Mutating a nanobody against free methionine-R-sulfoxide reductase

The starting design is a 119-residue nanobody modelled against a bacterial free methionine-R-sulfoxide reductase. Every structure and outcome here is a computational prediction, and none comes from an assay.

Target: MDATSRSASSRPYADIAARLTTSGDRASRMQAVVDALWDALHDKGVSWVGFYLHEGADELTLGPRRDKPACSPIGLHGACGKAFLSRQPLVVRDVAELGANYIACDPRDRSEVVIPVFDERGRCWGVLDVDSHEVGAFDERDVQGLRAVLAAAGL

Starting nanobody: EVQLVESGGGVVQPGGSLRLSCAASGFTISDYLHYWYRQAAGIERELIASIDSDGSTRYVDSVKGRFTISRDNSENTMYLQMNSLRAEDTGLYYCATLLIEVVIFREVWGQGTLVTVSS

Modelled complex:
């Protein structure tokens, strides 16, 4: 129907962020983030949410996620790798546009948004990945909302 | 229009060296993530090296210690120095750049340069 009905404007990132704290270790804060995002967004166009971690190899490994496992490890050629290497958030409007660089774990996924995460020294240690079965489900408003959720968890 | 043009491929014996060049036009290379892929005969395509905007480099294990990605901002050119070449390094080598505006990205690719390592 219209572009304003795309999911970004209806997603309650401020409410999600309000439920998070900076207490606990990184693993528990990552789990809290994916739980809060999944619980609020799985019926608003989000098909999967998870972290991928860089642990010293030329790949990323699956961290906390909802609602199901995904590929692990994954190479650095896909969207998660590009966000990690560039240290910038990326929106994939349509995974078909990635061609050979698309790492397909769920064949129904059509779009995604990937946010790199940093330690206090500015080193990127991983990414948050959010998928949708719909083309064009995400835009800059989702990037800003996801950053606010991560910040609320100290990530 | 933005472009990347590779050069420097050729035939070399095992243990030899080659230096690939990737000349950029239409944008300033210092601002972006650059990388090299290689594609061996068949269907395998592999990201082998990257250099980001702050100069940080990464390599896959199969080329670490043998290959070096670098850039010369004054020449607007990226390089791949390949030493101690092996037969399995044979393939088509592509350079690419990730152009990002806000959160929207596109990749600019060169057309590839062939490296053949044979005795």
């Amino acid at each position: 129907m219209d572009a304003t009905s795309r999911s970004a404007s209806s997603r309650p990132y401020a409410d999600i962020a309000a439920r998070l704290t900076t207490s606990g270790d990184r693993a528990s804060r990552m789990q809290a983030v994916v739980d809060a995002l999944w619980d609020a967004l799985h019926d608003k166009g989000v098909s999967w949410v998870g972290f991928y971690l860089h642990e010293g190899a030329d790949e990323l490994t699956l961290g906390p996620r909802r609602d199901k496992p995904a590929c692990s490890p994954i190479g650095l050629h896909g969207a998660c790798g590009k966000a990690f290497l560039s240290r910038q958030p990326l929106v994939v409007r349509d995974v078909a546009e990635l061609g050979a660089n698309y790492i397909a774990c769920d064949p129904r996924d059509r779009s995604e948004v990937v946010i790199p995460v940093f330690d206090e020294r500015g080193r990127c240690w991983g990414v948050l990945d959010v998928d949708s079965h719909e083309v064009g489900a995400f835009d800059e408003r989702d990037v800003q909302g996801l950053r606010a959720v991560l910040a609320a968890a100290g990530l | 229009e933005v472009q990347l043009v590779e050069s420097g491929g050729g035939v070399v014996q095992p243990g030899g060296s080659l230096r690939l060049s990737c000349a950029a036009s239409g944008f300033t290379i210092s601002d972006y993530l650059h990388y090299w892929y290689r594609q061996a005969a068949g269907i395998e395509r592999e990201l082998i090296a990257s250099i980001d905007s702050d100069g940080s480099t990464r390599y896959v294990d199969s080329v670490k210690g043998r290959f070096t990605i670098s850039r010369d901002n004054s020449e607007n050119t990226m390089y791949l120095q390949m030493n101690s070449l092996r037969a399995e390094d044979t393939g088509l080598y592509y350079c690419a750049t990730l152009l990002i505006e806000v959160v929207i990205f596109r990749e600019v690719w060169g057309q590839g340069t062939l490296v053949t390592v044979s005795s």

Numbering is sequential along each chain and follows no antibody scheme. The binder's CDR3 lies along a target strand, where its V103 makes a backbone hydrogen bond with target V91. Binder F105 rests against target K82, L90, V92 and L98, and binder E107 forms a salt bridge with target K82 and a hydrogen bond with target N101. From CDR1, L33 meets target L85 and S86, while from CDR2, R58 leans on target F84. Each mutant is built on, and compared with, the best design so far, called the template.

With R58N+E107Q, predicted binding gets far worse. No reliable pose emerges, so the new contacts are unknown. Glutamine cannot keep the salt bridge to target K82, a plausible cost, though removing the arginine from target F84 may also matter.

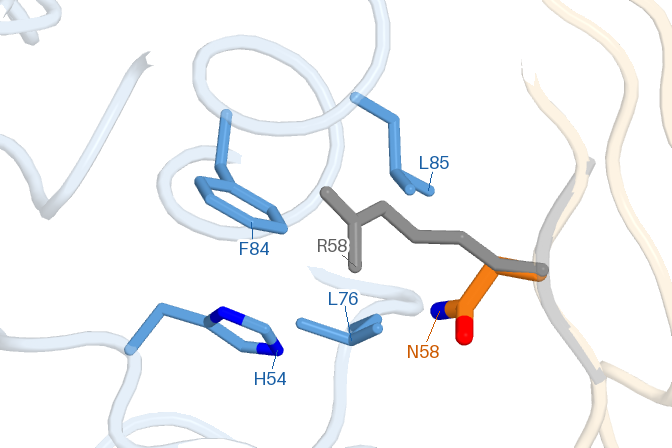
R58N is laid onto the template's pose, with the old side chain gray, the new one orange, and target H54, L76, F84 and L85 blue. Each close-up shows one of several predicted models, with close polar atoms joined by dashes; the description keeps to bonds found in a majority of the models.

The computed verdict on R58L+V102N is beneficial, and this mutant becomes the template. Where arginine touched target F84, leucine meets target L76 and L85, while binder position 102 stays against target E140. A nonpolar side chain probably suits the greasy patch around those leucines, but neither mutation is tested alone.

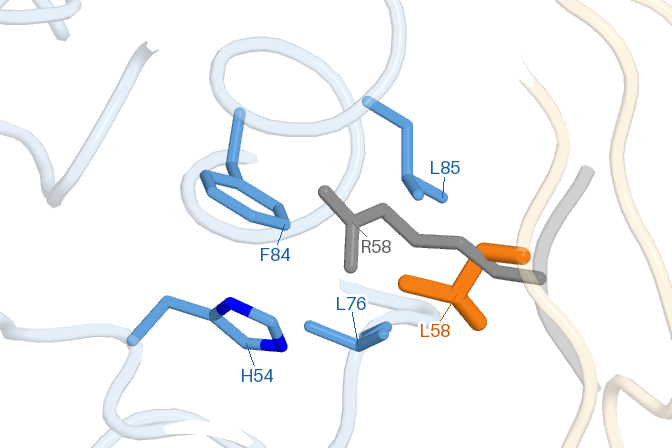
R58L is shown with target H54, L76, F84 and L85.

Predicted affinity after H34S+S56D stands above the template's, so both mutations carry forward. Binder position 34 has no consistent target contact before or after. Position 56 gives up its hydrogen bond to target R87, and binder D54 loses a salt bridge to the same arginine. The contacts do not explain the gain.

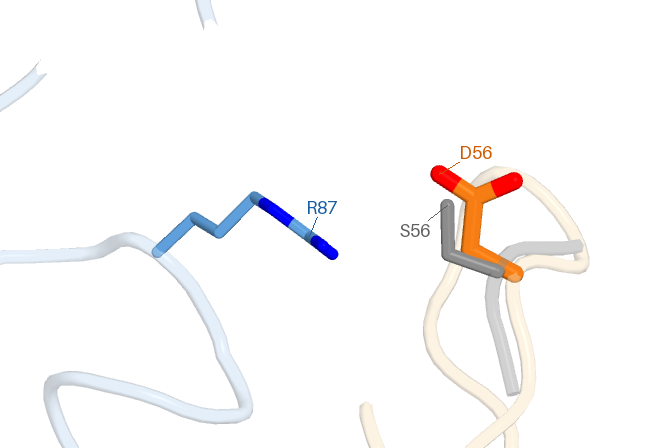
S56D is shown with target R87.

Consider L58N+F105M: it leaves modelled binding about the same, and the template stays. Asparagine keeps target L85 but loses L76. Methionine leaves target K82, still covers target L90, V92 and L98, and adds a backbone hydrogen bond with target V91. Its flexible, nonpolar chain seems a workable substitute for the ring, although opposing effects could be cancelling.

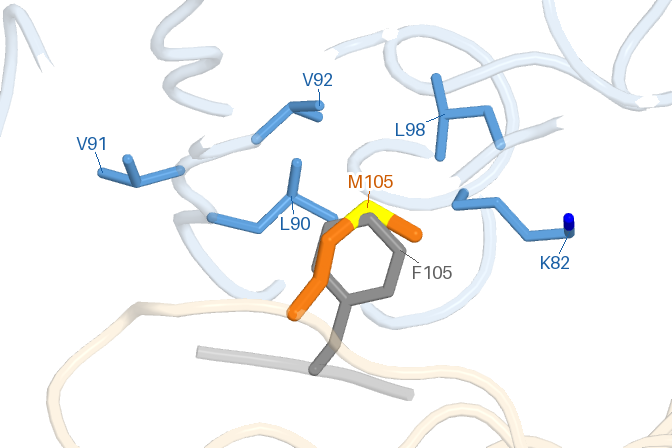
F105M is shown among target K82, L90, V91, V92 and L98.

If D56L+V103F goes in, the template is expected to be outperformed, and this mutant takes its place. Valine touched target V91 and V143; phenylalanine also reaches target P89 and E140 and keeps the backbone bond. Binder L56 only grazes target R87, but binder D54 regains its salt bridge there. Binder Y35 gains a hydrogen bond to target K82, while binder N102 loses one to target E140. Fuller packing by the ring is a likely contributor, though the credit belongs to the pair.

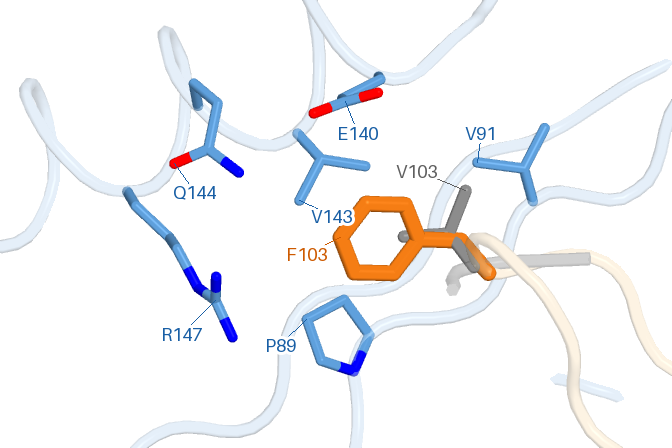
V103F is shown with target P89, V91, E140 and V143.

When it comes to D54E+F105L, predicted binding gets much worse. Glutamate preserves the salt bridge to target R87, whereas leucine holds target L90 and L98 but drops K82 and V92. The shorter, branched side chain may fill this site less well than phenylalanine or methionine, though a cost from the longer acid cannot be excluded.

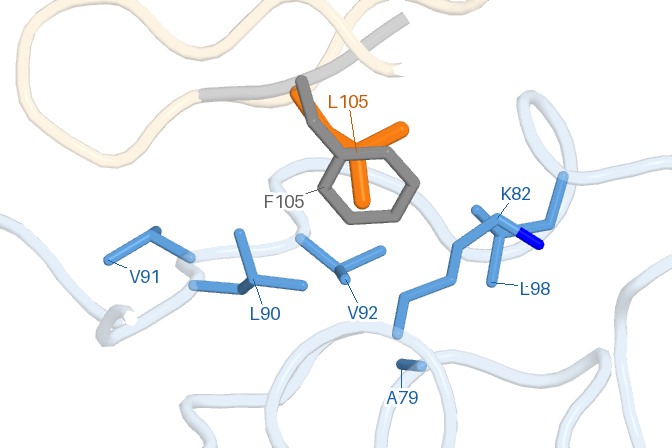
F105L is shown among target K82, L90, V92 and L98.

For L58Y+L98W, the prediction comes back detrimental. Tyrosine keeps target L85 but loses F84, which leucine touches in the current template. Tryptophan adds target L90 to the existing contact with K82, yet binder I100 comes off target Q88 and binder F105 off target K82. The added bulk may be displacing its neighbours.

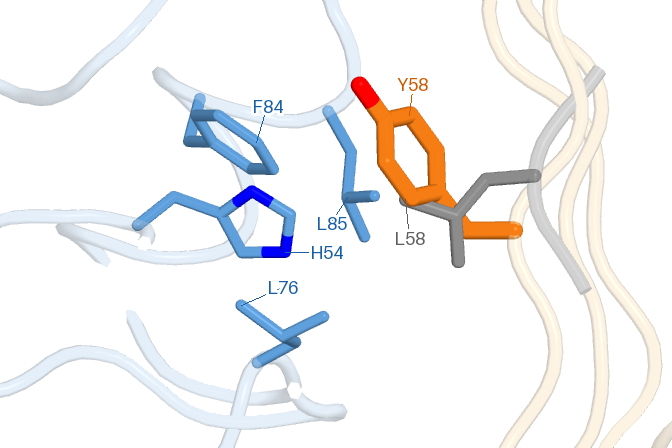
L58Y is shown with target H54, L76, F84 and L85.

Computed affinity after T57A+E107D stands about level with that of the template, which is kept. Binder position 57 makes no lasting target contact either way. Aspartate loses glutamate's packing against target K82 but retains the salt bridge and the hydrogen bond to target N101, suggesting that charge matters more than length here.

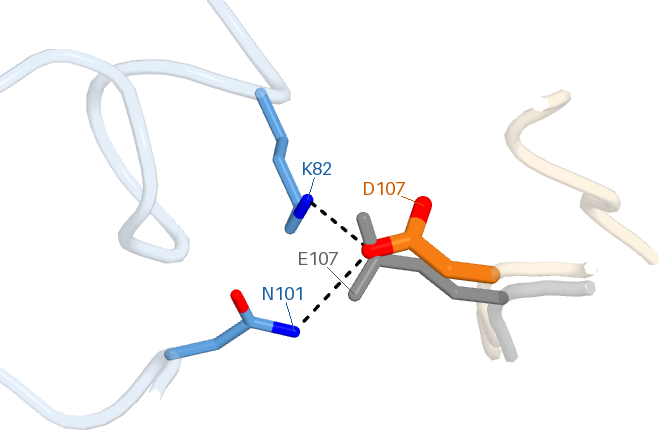
E107D is shown with target K82 and N101.

Take F103G+E107I: it badly hurts predicted binding. The mutant cannot be placed with confidence. Glycine removes the ring lying on target P89 and V143, and isoleucine offers no charge to target K82, so either could be responsible.

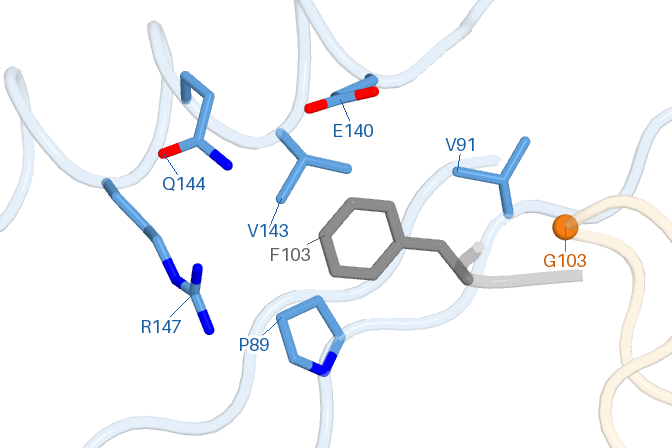
F103G is laid onto the template's pose beside target P89, V91, E140 and V143.

If I104R+E107L is made, the template is predicted to remain by far the better binder. No dependable pose is found. Arginine puts a charge where isoleucine touched nonpolar target V91, and leucine removes the acid paired with target K82. Both look like chemical mismatches.

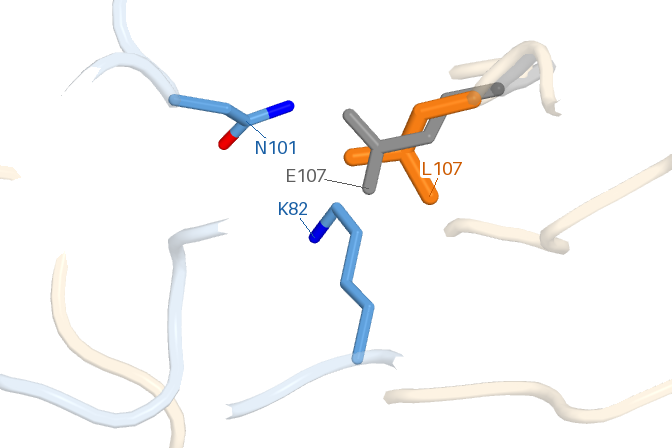
E107L is laid onto the template's pose beside target K82 and N101.

With L98N+F105L, modelled binding falls sharply, and the pose is uncertain. In the template, both binder residues lie against target K82. Lysine has a hydrocarbon stem beneath its charged tip, and these replacements probably cover it less well.

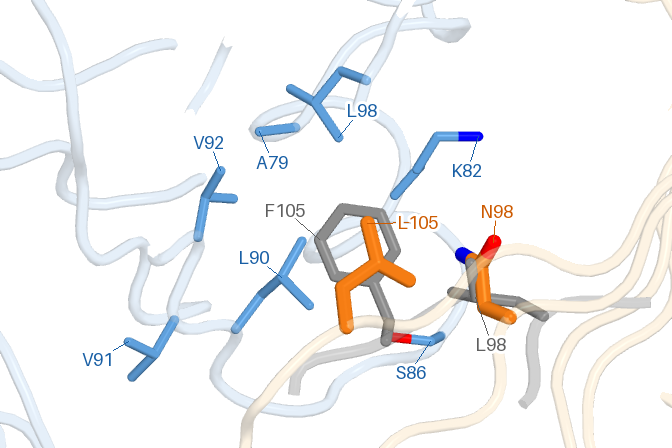
L98N+F105L is shown with target K82, S86, L90, V92 and L98.

The computed verdict on F103A+F105S is detrimental. Alanine keeps the backbone bond and touches target L90 and V91, but no longer reaches target P89, E140 or V143. Serine merely brushes target L90. Lost nonpolar packing is the likely cost, although the contacts do not explain why removing both rings hurts less than D54E+F105L.

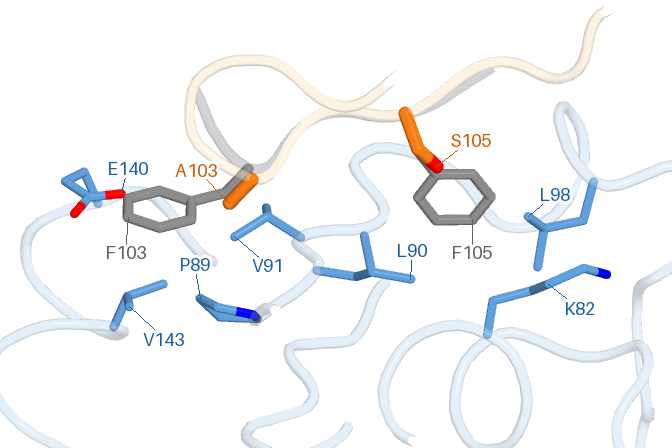
F103A+F105S is shown with target K82, P89, L90, V91 and V143.

Expected affinity after F103G+I104T stands far below the template's. Glycine retains the backbone bond to target V91 but none of the ring's packing, and threonine hardly reaches that valine, which isoleucine lay against. Backbone pairing apparently needs support from side chains.

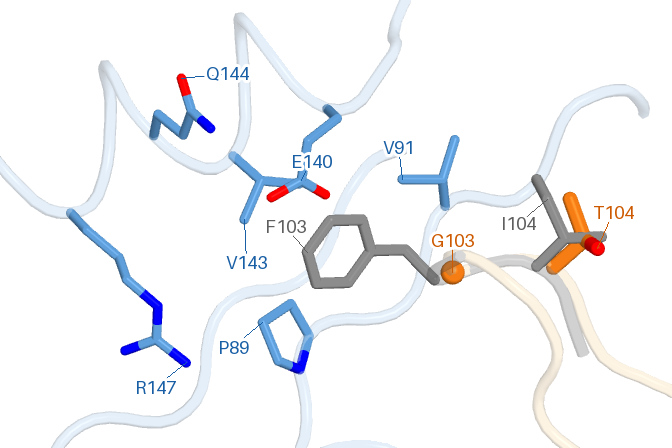
F103G+I104T is shown with target P89, V91, E140 and V143.

Turn to F103G+F105K: it greatly weakens predicted binding and leaves no trustworthy pose. Both rings are gone, and lysine would bring a positive charge to target L90, V92 and L98, close to the like charge of target K82. That is presumably a poor fit.

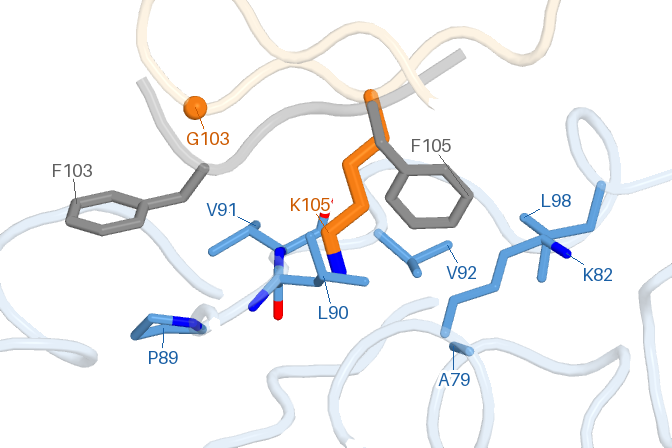
F103G+F105K is laid onto the template's pose beside target K82, P89, L90, V92 and L98.

If L98Q+F105Y goes ahead, the template is expected to be much the stronger binder. The mutant has no well-defined placement. Both mutations add polar groups where nonpolar side chains met target K82 and its hydrophobic neighbours, and burying such groups without hydrogen-bond partners may be the penalty.

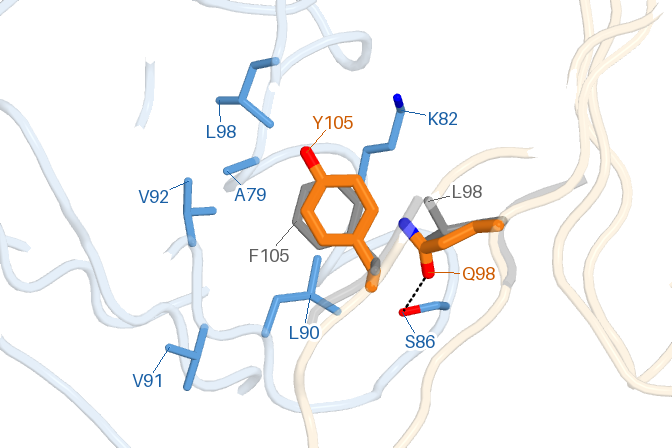
L98Q+F105Y is shown with target K82, S86, L90, V92 and L98.

As for I100T+F105W, predicted binding gets worse. Isoleucine lay against target Q88 and L90, whereas threonine only skims L90. Tryptophan gains target A79, N101 and a backbone bond with target V91, but loses target V92. The loss at binder position 100 may outweigh those gains, or the larger ring may fit less well.

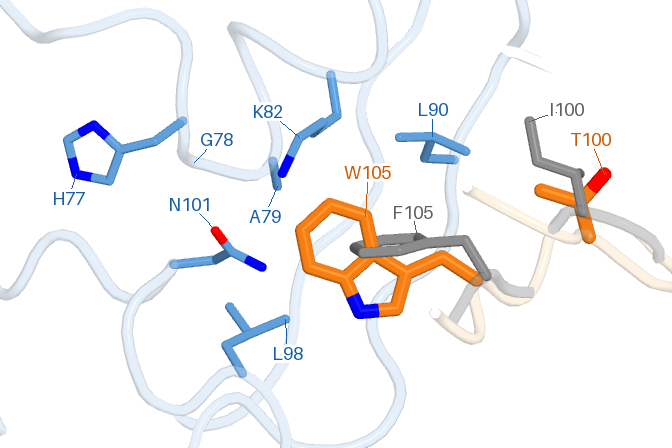
I100T+F105W is shown with target A79, K82, L90, L98 and N101.

For L33Q+L56D, the prediction is strongly detrimental. Glutamine still touches target L85 and S86 and adds a hydrogen bond to the L85 backbone. Aspartate takes over the salt bridge to target R87 from binder D54, and binder Y35 loses its hydrogen bond to target K82. Since an earlier template carried D56, suspicion leans toward the polar residue at 33, without proof.

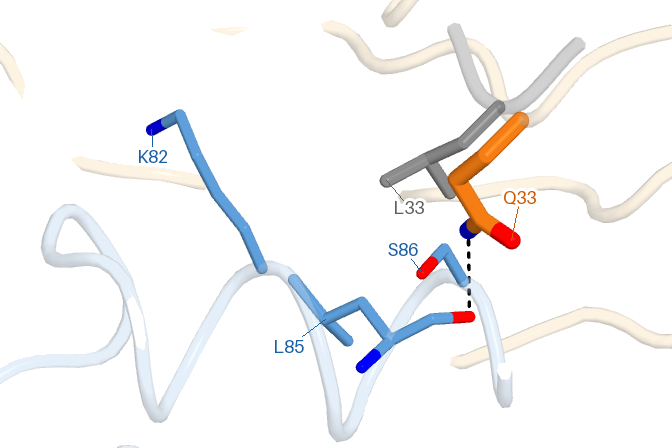
L33Q is shown with target K82, L85 and S86.

Modelled affinity after L33S+E107K stands far below the template's, with no convincing pose. Serine offers little surface to target L85 and S86, and lysine probably turns the attraction to target K82 into repulsion.

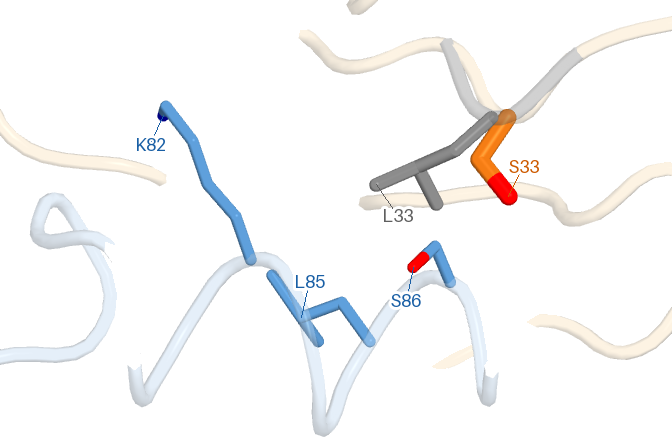
L33S is laid onto the template's pose beside target K82, L85 and S86.

The best design of the series is the template established by D56L+V103F. Relative to the start it carries H34S+S56L+R58L+V102N+V103F, and it is predicted to bind far better, with a confidently modelled interface.

Final nanobody: EVQLVESGGGVVQPGGSLRLSCAASGFTISDYLSYWYRQAAGIERELIASIDSDGLTLYVDSVKGRFTISRDNSENTMYLQMNSLRAEDTGLYYCATLLIENFIFREVWGQGTLVTVSS

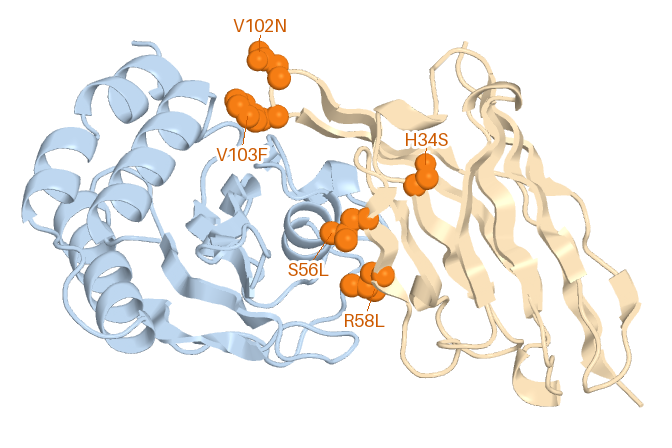
The whole final complex is shown with the target pale blue, the binder pale orange, and side chains that differ from the start as orange spheres.

The predictions favor a binder whose CDR3 pairs with the backbone of target V91 and surrounds that bond with nonpolar side chains. That means phenylalanine at 103 over target P89 and V143, isoleucines at 100 and 104, and phenylalanine, or perhaps methionine, at 105 against target L90, V92 and L98. Around target K82, they favor leucine at binder position 98 and an acid, glutamate or aspartate, at 107. Outside CDR3, they favor leucines at binder positions 33 and 58 along target F84 to S86, with binder D52 and D54 paired to target R87.

Because every mutant changes two residues, these single-position preferences are inferences. With that caution, the predictions argue against removing the acid at binder position 107, shrinking 103, placing polar side chains at 33, 98, 100, 104 or 105, and assuming that any hydrophobic residue will do at 105 or that extra bulk at 58 and 98 will help.